The target is quinol monooxygenase YgiN from Rhodovulum: MGVILSGYFKVPPAHLEDIRAALPRHIRLSRGEPGCLCFDITEDPDQPGLFNVYEEFTDAEALRAHRRRCDASAWAEVSHGIQRHYTVTGLAP

The starting nanobody, numbered sequentially along its chain: QVQLVESGGGLVQTGDSLRLSCAASGRTSIINTMGWFRQAPGKERELVAAIILKYGATYYADFAKGRFTISRDNAKNMLYLRMSSLKPEDTAVYYCAALRLYPLNGGPEEYAYWGQGTQVTVSS

Predicted starting complex, target first:
Amino acid sequence: MGVILSGYFKVPPAHLEDIRAALPRHIRLSRGEPGCLCFDITEDPDQPGLFNVYEEFTDAEALRAHRRRCDASAWAEVSHGIQRHYTVTGLAP
Amino acid sequence: QVQLVESGGGLVQTGDSLRLSCAASGRTSIINTMGWFRQAPGKERELVAAIILKYGATYYADFAKGRFTISRDNAKNMLYLRMSSLKPEDTAVYYCAALRLYPLNGGPEEYAYWGQGTQVTVSS
Repeated sequence: MGVILSGYFKVPPAHLEDIRAALPRHIRLSRGEPGCLCFDITEDPDQPGLFNVYEEFTDAEALRAHRRRCDASAWAEVSHGIQRHYTVTGLAP
Repeated sequence: QVQLVESGGGLVQTGDSLRLSCAASGRTSIINTMGWFRQAPGKERELVAAIILKYGATYYADFAKGRFTISRDNAKNMLYLRMSSLKPEDTAVYYCAALRLYPLNGGPEEYAYWGQGTQVTVSS
């Protein structure tokens, strides 16, 4: 039973270059995590600073482990305070 | 510019099945999420189901779970809604809608492109 996180986040212009520079490593590390089945973050080609997010994990523990790694990483510092708009599906009630 | 055209609506009886189709044309490469909405007389437009075209991930409103199936054919730029076990309360105009972002449970105000709608009437 897989867990899917999907949606988008928006980055203010002042932070955009820092986010763009940090994303490749964030994506690579996330894709290497046990239980990460898909991890895609793509900037909208017509709307600078708008990033679509699709993440898929084997189960809820894999998603929680991902969040713990991210919270302790450089990505957490770079992305602090950006507004995320996500739906998560596949979690038990 | 994206254009959406629904088809497949009609008059059916309680318990029947019906399949709605939506053809997308124009700049379809910018569409990432598509959905079906419905609006009954005197009611607000409400989400029925949505799908992320690239991944096939789906979301259903509670009233649709177990009865309706959203699907797509990316090669043909088609979106479908198969409705089964139809009830009189499913009577509504059904709209195809599209969005360039990935939220699956967004309301109608988040969708940028809309079809004209197709009427589904379910008699008792």

Every structure and outcome here is computed rather than measured, with binding judged from the predicted interface.

The first design combines Ile30→Val in CDR1 with Tyr55→Val in CDR2, and it comes out far behind the starting nanobody in the prediction. Ile30 only grazes target Asp46, whereas Tyr55 hydrogen-bonds to target Asp40 and lies against both that residue and target Tyr54. Valine has neither the reach nor the hydroxyl to do this, making position 55 the likelier cause, though the variant yields no reliable pose to inspect. The starting nanobody remains the working design.

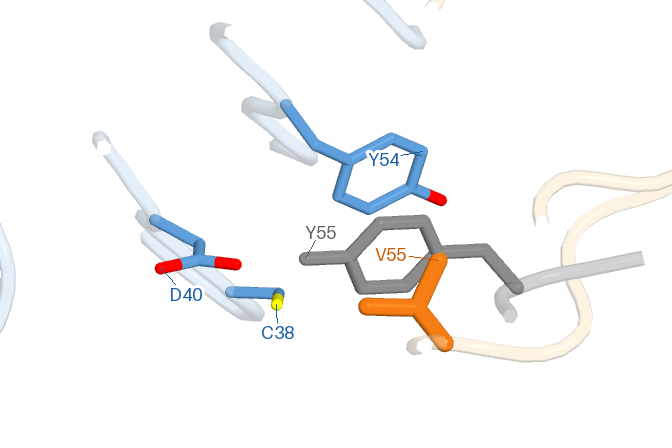
Tyr55→Val beside target Cys38, Asp40 and Tyr54, with the old side chain in gray, the new one in orange and target residues in blue. In every panel, a dashed line is a polar contact in that particular model; the description keeps to bonds found in a majority of the models.

Leu101→Trp, in CDR3, is computed to be unfavorable. Both side chains rest on target Tyr8 and Leu50, so the indole finds no new partner, and the binder's neighboring Arg100 loses its backbone hydrogen bond to target Asn52. Accommodating the rigid double ring may displace the loop's main chain.

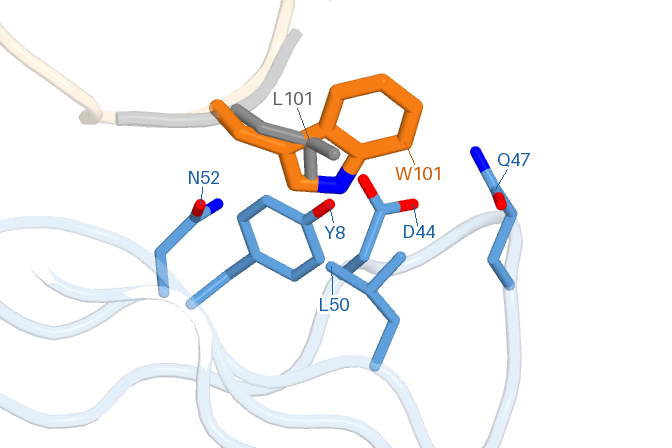
Leu101→Trp with target Tyr8, Leu50 and Asn52.

With Ile30→Leu and Tyr55→Leu, the nanobody falls behind in the prediction. Position 30 stays marginal. Leu55 still covers target Asp40 and Tyr54 but cannot donate a hydrogen bond. The binder's Lys54 now engages target Asp40 and Thr42, while CDR3 loses the Arg100 backbone bond and the contact of Pro103 with target Tyr8. The new polar contacts apparently do not repay these losses.

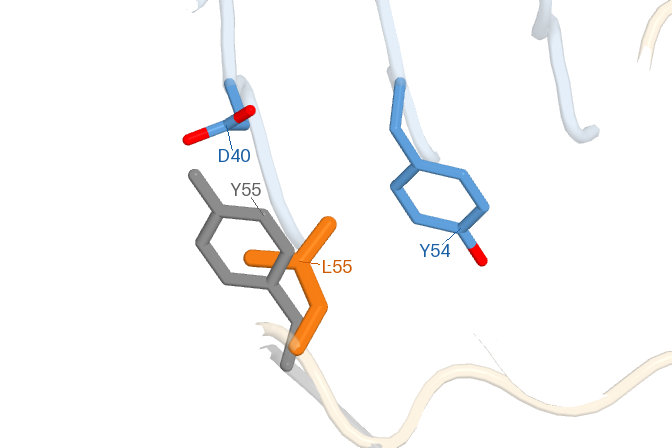
Tyr55→Leu near target Asp40 and Tyr54, with the old binder laid onto the new pose.

Pairing Tyr55→Phe with Leu101→Ile is also computed to be unfavorable. Ile101 keeps leucine's partners, and Phe55 sits against target Cys38, Asp40 and Tyr54. The hydroxyl's bond to Asp40 is gone, although binder Lys54 forms a salt bridge there. A phenol is a good donor to a carboxylate, so its removal is a plausible cost, but the altered branching at 101 may contribute.

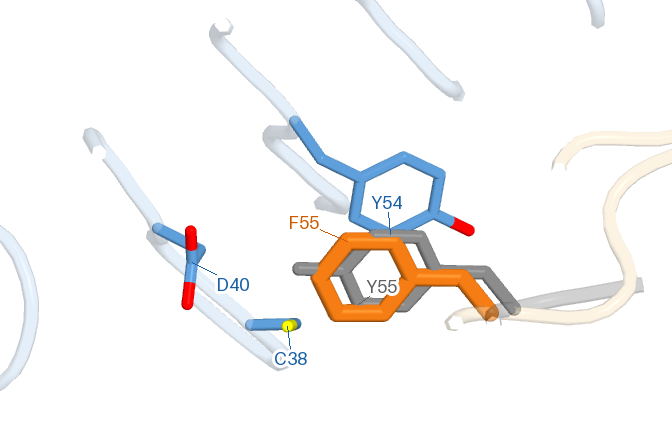
Tyr55→Phe with target Cys38, Asp40 and Tyr54.

The single CDR3 substitution Tyr102→Asn comes out ahead in the prediction. Tyrosine spreads over target strand residues Ser6, Gly7, Asn52, Val53 and Tyr54, with a backbone hydrogen bond to Asn52. Asparagine covers less surface but keeps that bond, adds another from its backbone to Ser6, and bonds through its side chain to the backbone of Val53. A small amide seems well suited to the polar groups available along these strands. This becomes the working design.

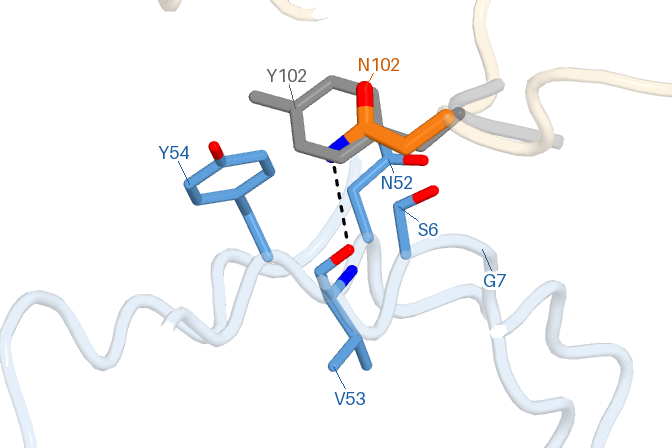
Tyr102→Asn among target Ser6, Gly7, Asn52, Val53 and Tyr54.

Adding Ile52→Met in CDR2 and Leu101→Asn in CDR3 puts the next design behind in the prediction. Met52 retains isoleucine's contact with target Tyr54 and reaches Ser6 as well. Asn101 stays against target Tyr8 and Leu50, largely nonpolar neighbors that offer an amide little in exchange for its water. Binder residues 100 and 102 both lose their backbone bonds to target Asn52, suggesting a less securely seated loop, though neither substitution is isolated.

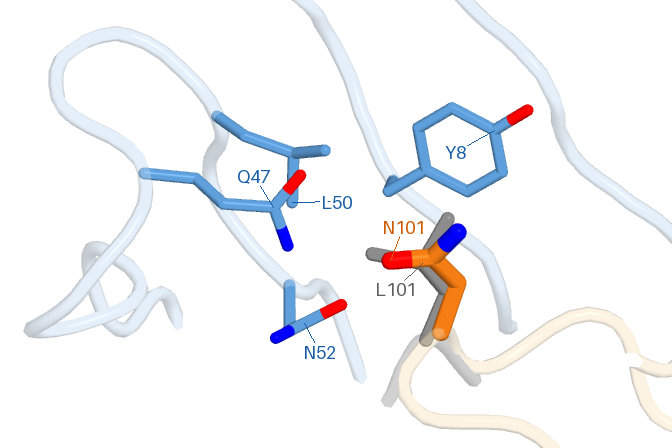
Leu101→Asn beside target Tyr8, Leu50 and Asn52.

Three CDR3 substitutions, Asn102→Tyr, Pro103→Val and Asn105→Thr, are together computed to be favorable. The restored tyrosine lies across target Val53 and Tyr54 again, keeps the backbone bond to Asn52, and now makes a main-chain hydrogen bond with target Gly7. Val103 holds proline's place on target Tyr8, and Thr105 preserves the hydrogen bond to target Thr87. Binder Arg100 settles against target Asp44 and Gln47 but gives up its salt bridge to Asp46. Removing proline's ring may free the loop to meet the strand, yet the gain can be assigned only to the set. All three enter the working design.

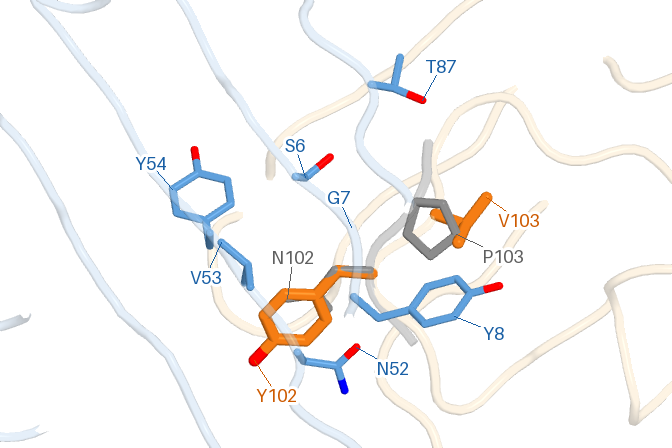
Asn102→Tyr and Pro103→Val with target Gly7, Tyr8, Asn52, Val53 and Tyr54.

The design carrying Lys54→Ser, Tyr55→Leu and Arg100→Lys lands far behind in the prediction. It cannot be placed on the target with confidence, so only the earlier contacts offer clues. Lys54 hardly reaches target Asp40, but Tyr55 hydrogen-bonds to it, and Arg100 pairs with target Asp44. Lysine keeps arginine's charge without its broad array of donors, so the design may weaken two attachments to acidic residues at once.

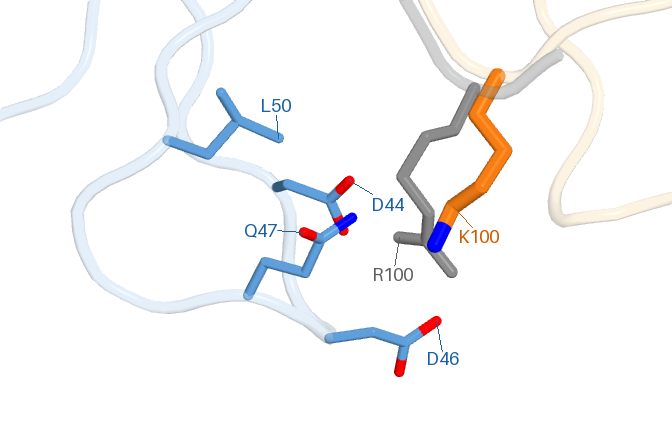
Arg100→Lys with target Asp44, Asp46, Gln47 and Leu50.

Ile52→Leu together with Leu99→Ser moves ahead in the prediction. Leu52 leans on target Tyr54 as isoleucine does, and position 99 in CDR3 has no lasting target contact in either form. The differences appear elsewhere: binder Lys54 and Arg100 gain salt bridges to target Asp40 and Asp46, respectively, and binder Glu110 hydrogen-bonds to target Tyr8. Some packing is lost, including that of binder Ala57 on target Tyr54. The benefit is probably indirect, arising from how the loops sit, and both substitutions join the working design.

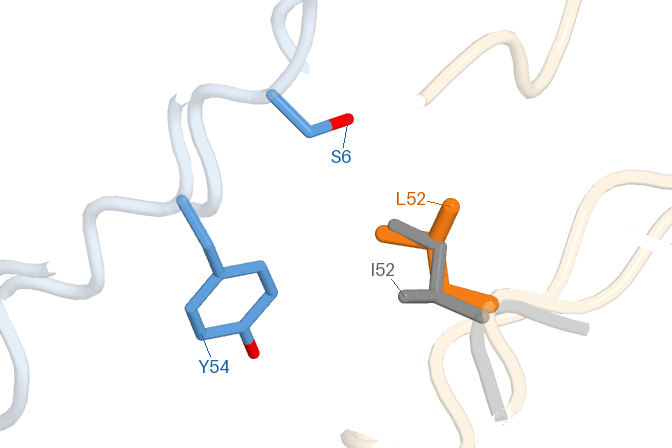
Ile52→Leu beside target Ser6 and Tyr54.

The combination of Tyr55→His and Arg100→Thr is computed to be unfavorable. His55 still hydrogen-bonds to target Asp40 but no longer packs against it. Thr100 makes hydrogen bonds to target Asp44 and Gln47 in place of arginine's two salt bridges, and both it and binder Leu101 lack the earlier contact with target Leu50. Short, neutral threonine is plausibly a poorer match for this acidic loop, though the smaller ring at 55 may share the cost.

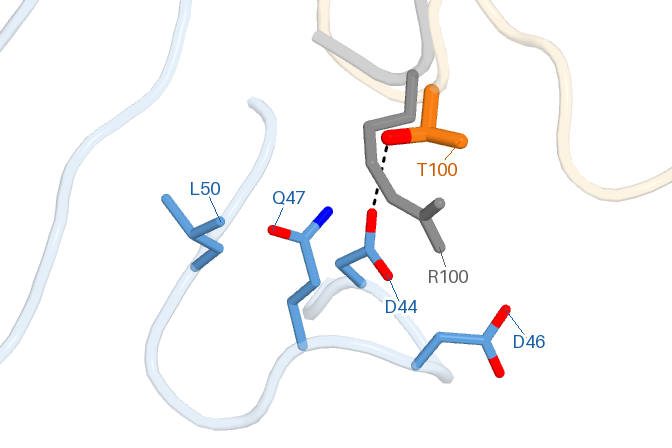
Arg100→Thr near target Asp44, Asp46, Gln47 and Leu50.

On its own, Leu52→Asp leaves the nanobody far behind in the prediction. Aspartate scarcely meets the ring of target Tyr54 on which leucine rests, and the salt bridge from binder Lys54 to target Asp40 disappears. The likely penalty is lost hydrophobic packing, compounded by bringing a negative charge toward an already acidic surface.

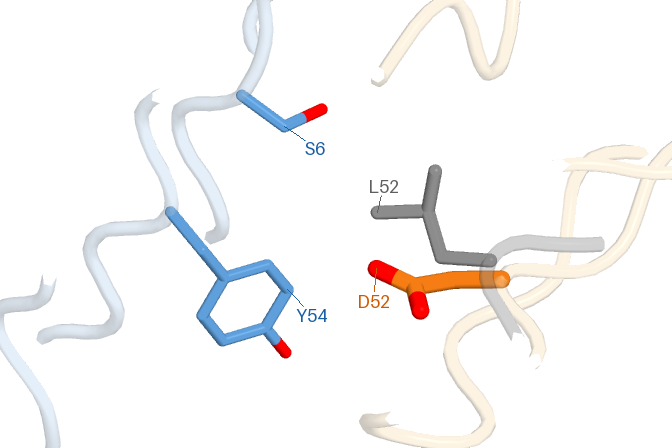
Leu52→Asp with target Ser6 and Tyr54.

Leu52→Phe with Leu101→Tyr is computed to be strongly unfavorable. Each ring keeps the partners of the leucine it replaces, and Phe52 adds target Ser6. However, binder Arg100 comes away from target Gln47 and Leu50, and binder Tyr102 from target Gly7. The two larger side chains together may prevent CDR3 from lying close.

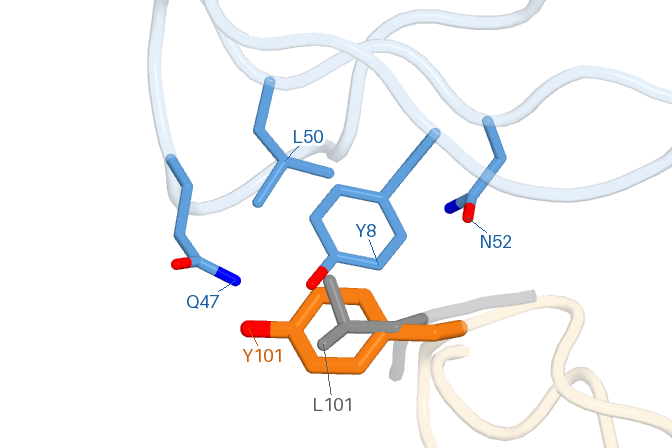
Leu101→Tyr among target Tyr8, Gln47, Leu50 and Asn52.

A design with Arg27→Lys, Tyr55→Ala and Leu101→Gly comes out far behind in the prediction. No dependable complex emerges. In the working design, Arg27 of CDR1 pairs with target Asp46, Tyr55 engages target Asp40 and Tyr54, and Leu101 spans target Tyr8 and Leu50. Lysine at least conserves charge, whereas alanine and glycine strip contact surface from two loops, which probably matters more.

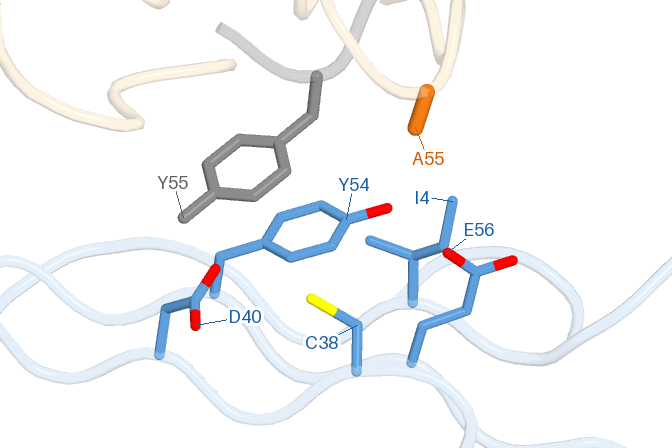
Tyr55→Ala near target Cys38, Asp40 and Tyr54.

Ile30→Val, Leu101→Tyr and Tyr102→Phe leave the prediction about level, and the working design is retained. Val30 remains peripheral. Tyr101 keeps target Tyr8 and Leu50 and adds packing and a hydrogen bond with target Lys10, without a net benefit to the design. Phe102 reproduces tyrosine's contacts, which suggests that the hydroxyl at this position is dispensable.

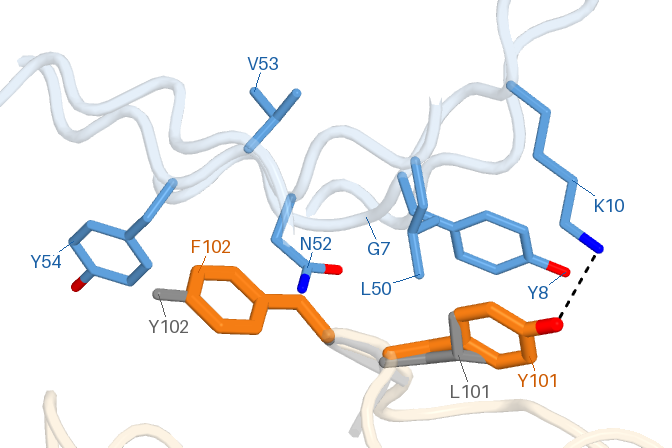
Tyr102→Phe and Leu101→Tyr with target Gly7, Tyr8, Lys10, Leu50, Asn52 and Tyr54.

The pair Lys54→Thr and Leu101→Arg is computed to be roughly neutral and is not carried forward. Thr54 abandons the salt bridge to target Asp40. Arg101 lies along target Tyr8 and Leu50 and hydrogen-bonds to Tyr8, but brings its positive charge near target Lys10. Its aliphatic stem may stand in for leucine, with the polar gains and losses either small or offsetting one another.

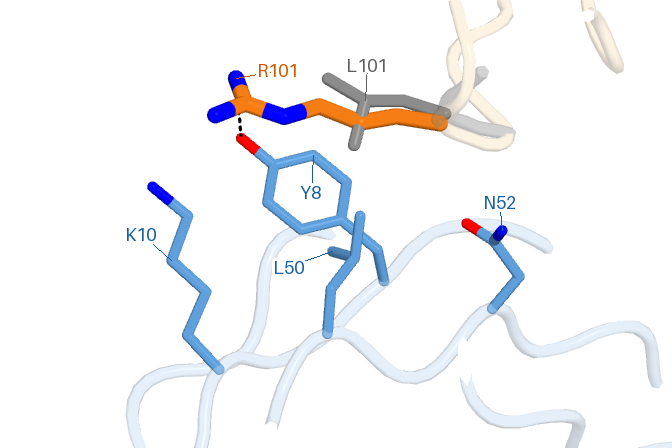
Leu101→Arg beside target Tyr8, Lys10, Leu50 and Asn52.

Leu52→Phe alone trails the working design in the prediction. The ring touches target Ser6 as well as Tyr54, but binder Arg100 again loses target Gln47 and Leu50, and Thr105 no longer packs against target Thr87. Extra bulk in CDR2 thus seems to disturb CDR3. The setback is smaller than when Tyr101 accompanies it, implying that tolerance of that tyrosine depends on the rest of the binder.

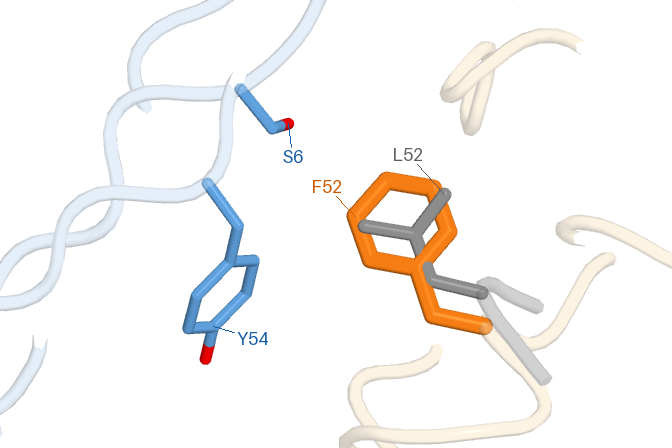
Leu52→Phe next to target Ser6 and Tyr54.

Together, Arg27→Phe, Tyr55→Asp and Glu110→Arg are computed to be highly unfavorable. With no trustworthy pose, the explanation rests on the old contacts. Phe27 cannot form the salt bridge to target Asp46, Asp55 would set a carboxylate beside target Asp40, and Arg110 replaces the acceptor that bonds to target Tyr8. Any of the three could contribute.

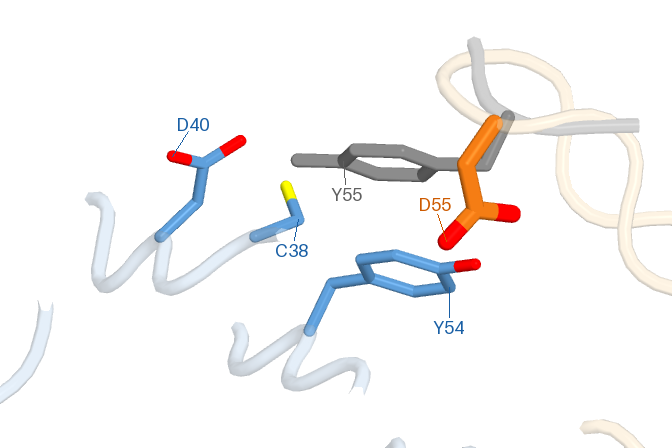
Tyr55→Asp near target Cys38, Asp40 and Tyr54, with the variant laid onto the earlier design's pose.

The best design overall carries Ile52→Leu, Leu99→Ser, Pro103→Val and Asn105→Thr, with tyrosine restored at 102. It comes out far ahead of the starting nanobody in the prediction, and its interface is modelled with confidence.

Its sequence: QVQLVESGGGLVQTGDSLRLSCAASGRTSIINTMGWFRQAPGKERELVAAILLKYGATYYADFAKGRFTISRDNAKNMLYLRMSSLKPEDTAVYYCAASRLYVLTGGPEEYAYWGQGTQVTVSS

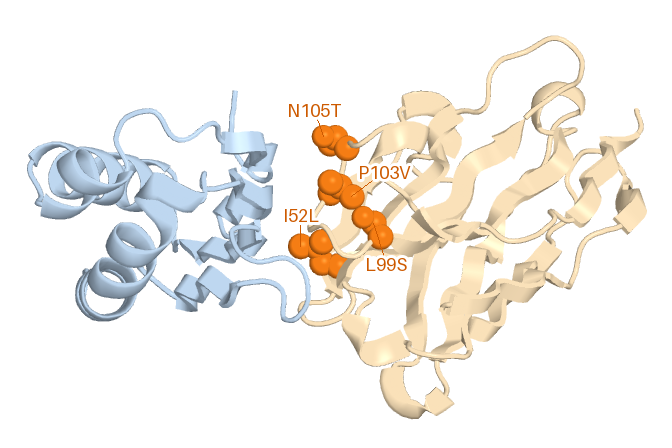
The whole final complex, with the target in pale blue, the binder in pale orange and side chains that differ from the start as orange spheres.

Against YgiN, the predictions favor a CDR3 whose backbone bonds to target Asn52 from positions 100 and 102. Position 102 can use an aromatic ring to cover the strands or, in the starting loop, asparagine to hydrogen-bond with them. Leucine at 101 suits target Tyr8 and Leu50, with tyrosine and arginine tolerated in some combinations. Val103, Thr105 and Glu110 extend the interface over target Tyr8 and Thr87, although the gains involving Val103, Thr105 and Ser99 are seen only in groups.

Around this core, the predictions favor arginines at 27 and 100 facing the target's acidic loop at Asp44 and Asp46, a medium aliphatic side chain at 52 against target Tyr54, and tyrosine at 55 to supply both a ring and a donor for target Asp40. Every design replacing Tyr55 falls behind, though each also carries other substitutions. The predictions disfavor aspartate or phenylalanine at 52, tryptophan at 101, and added contacts that come at the expense of CDR3's close fit.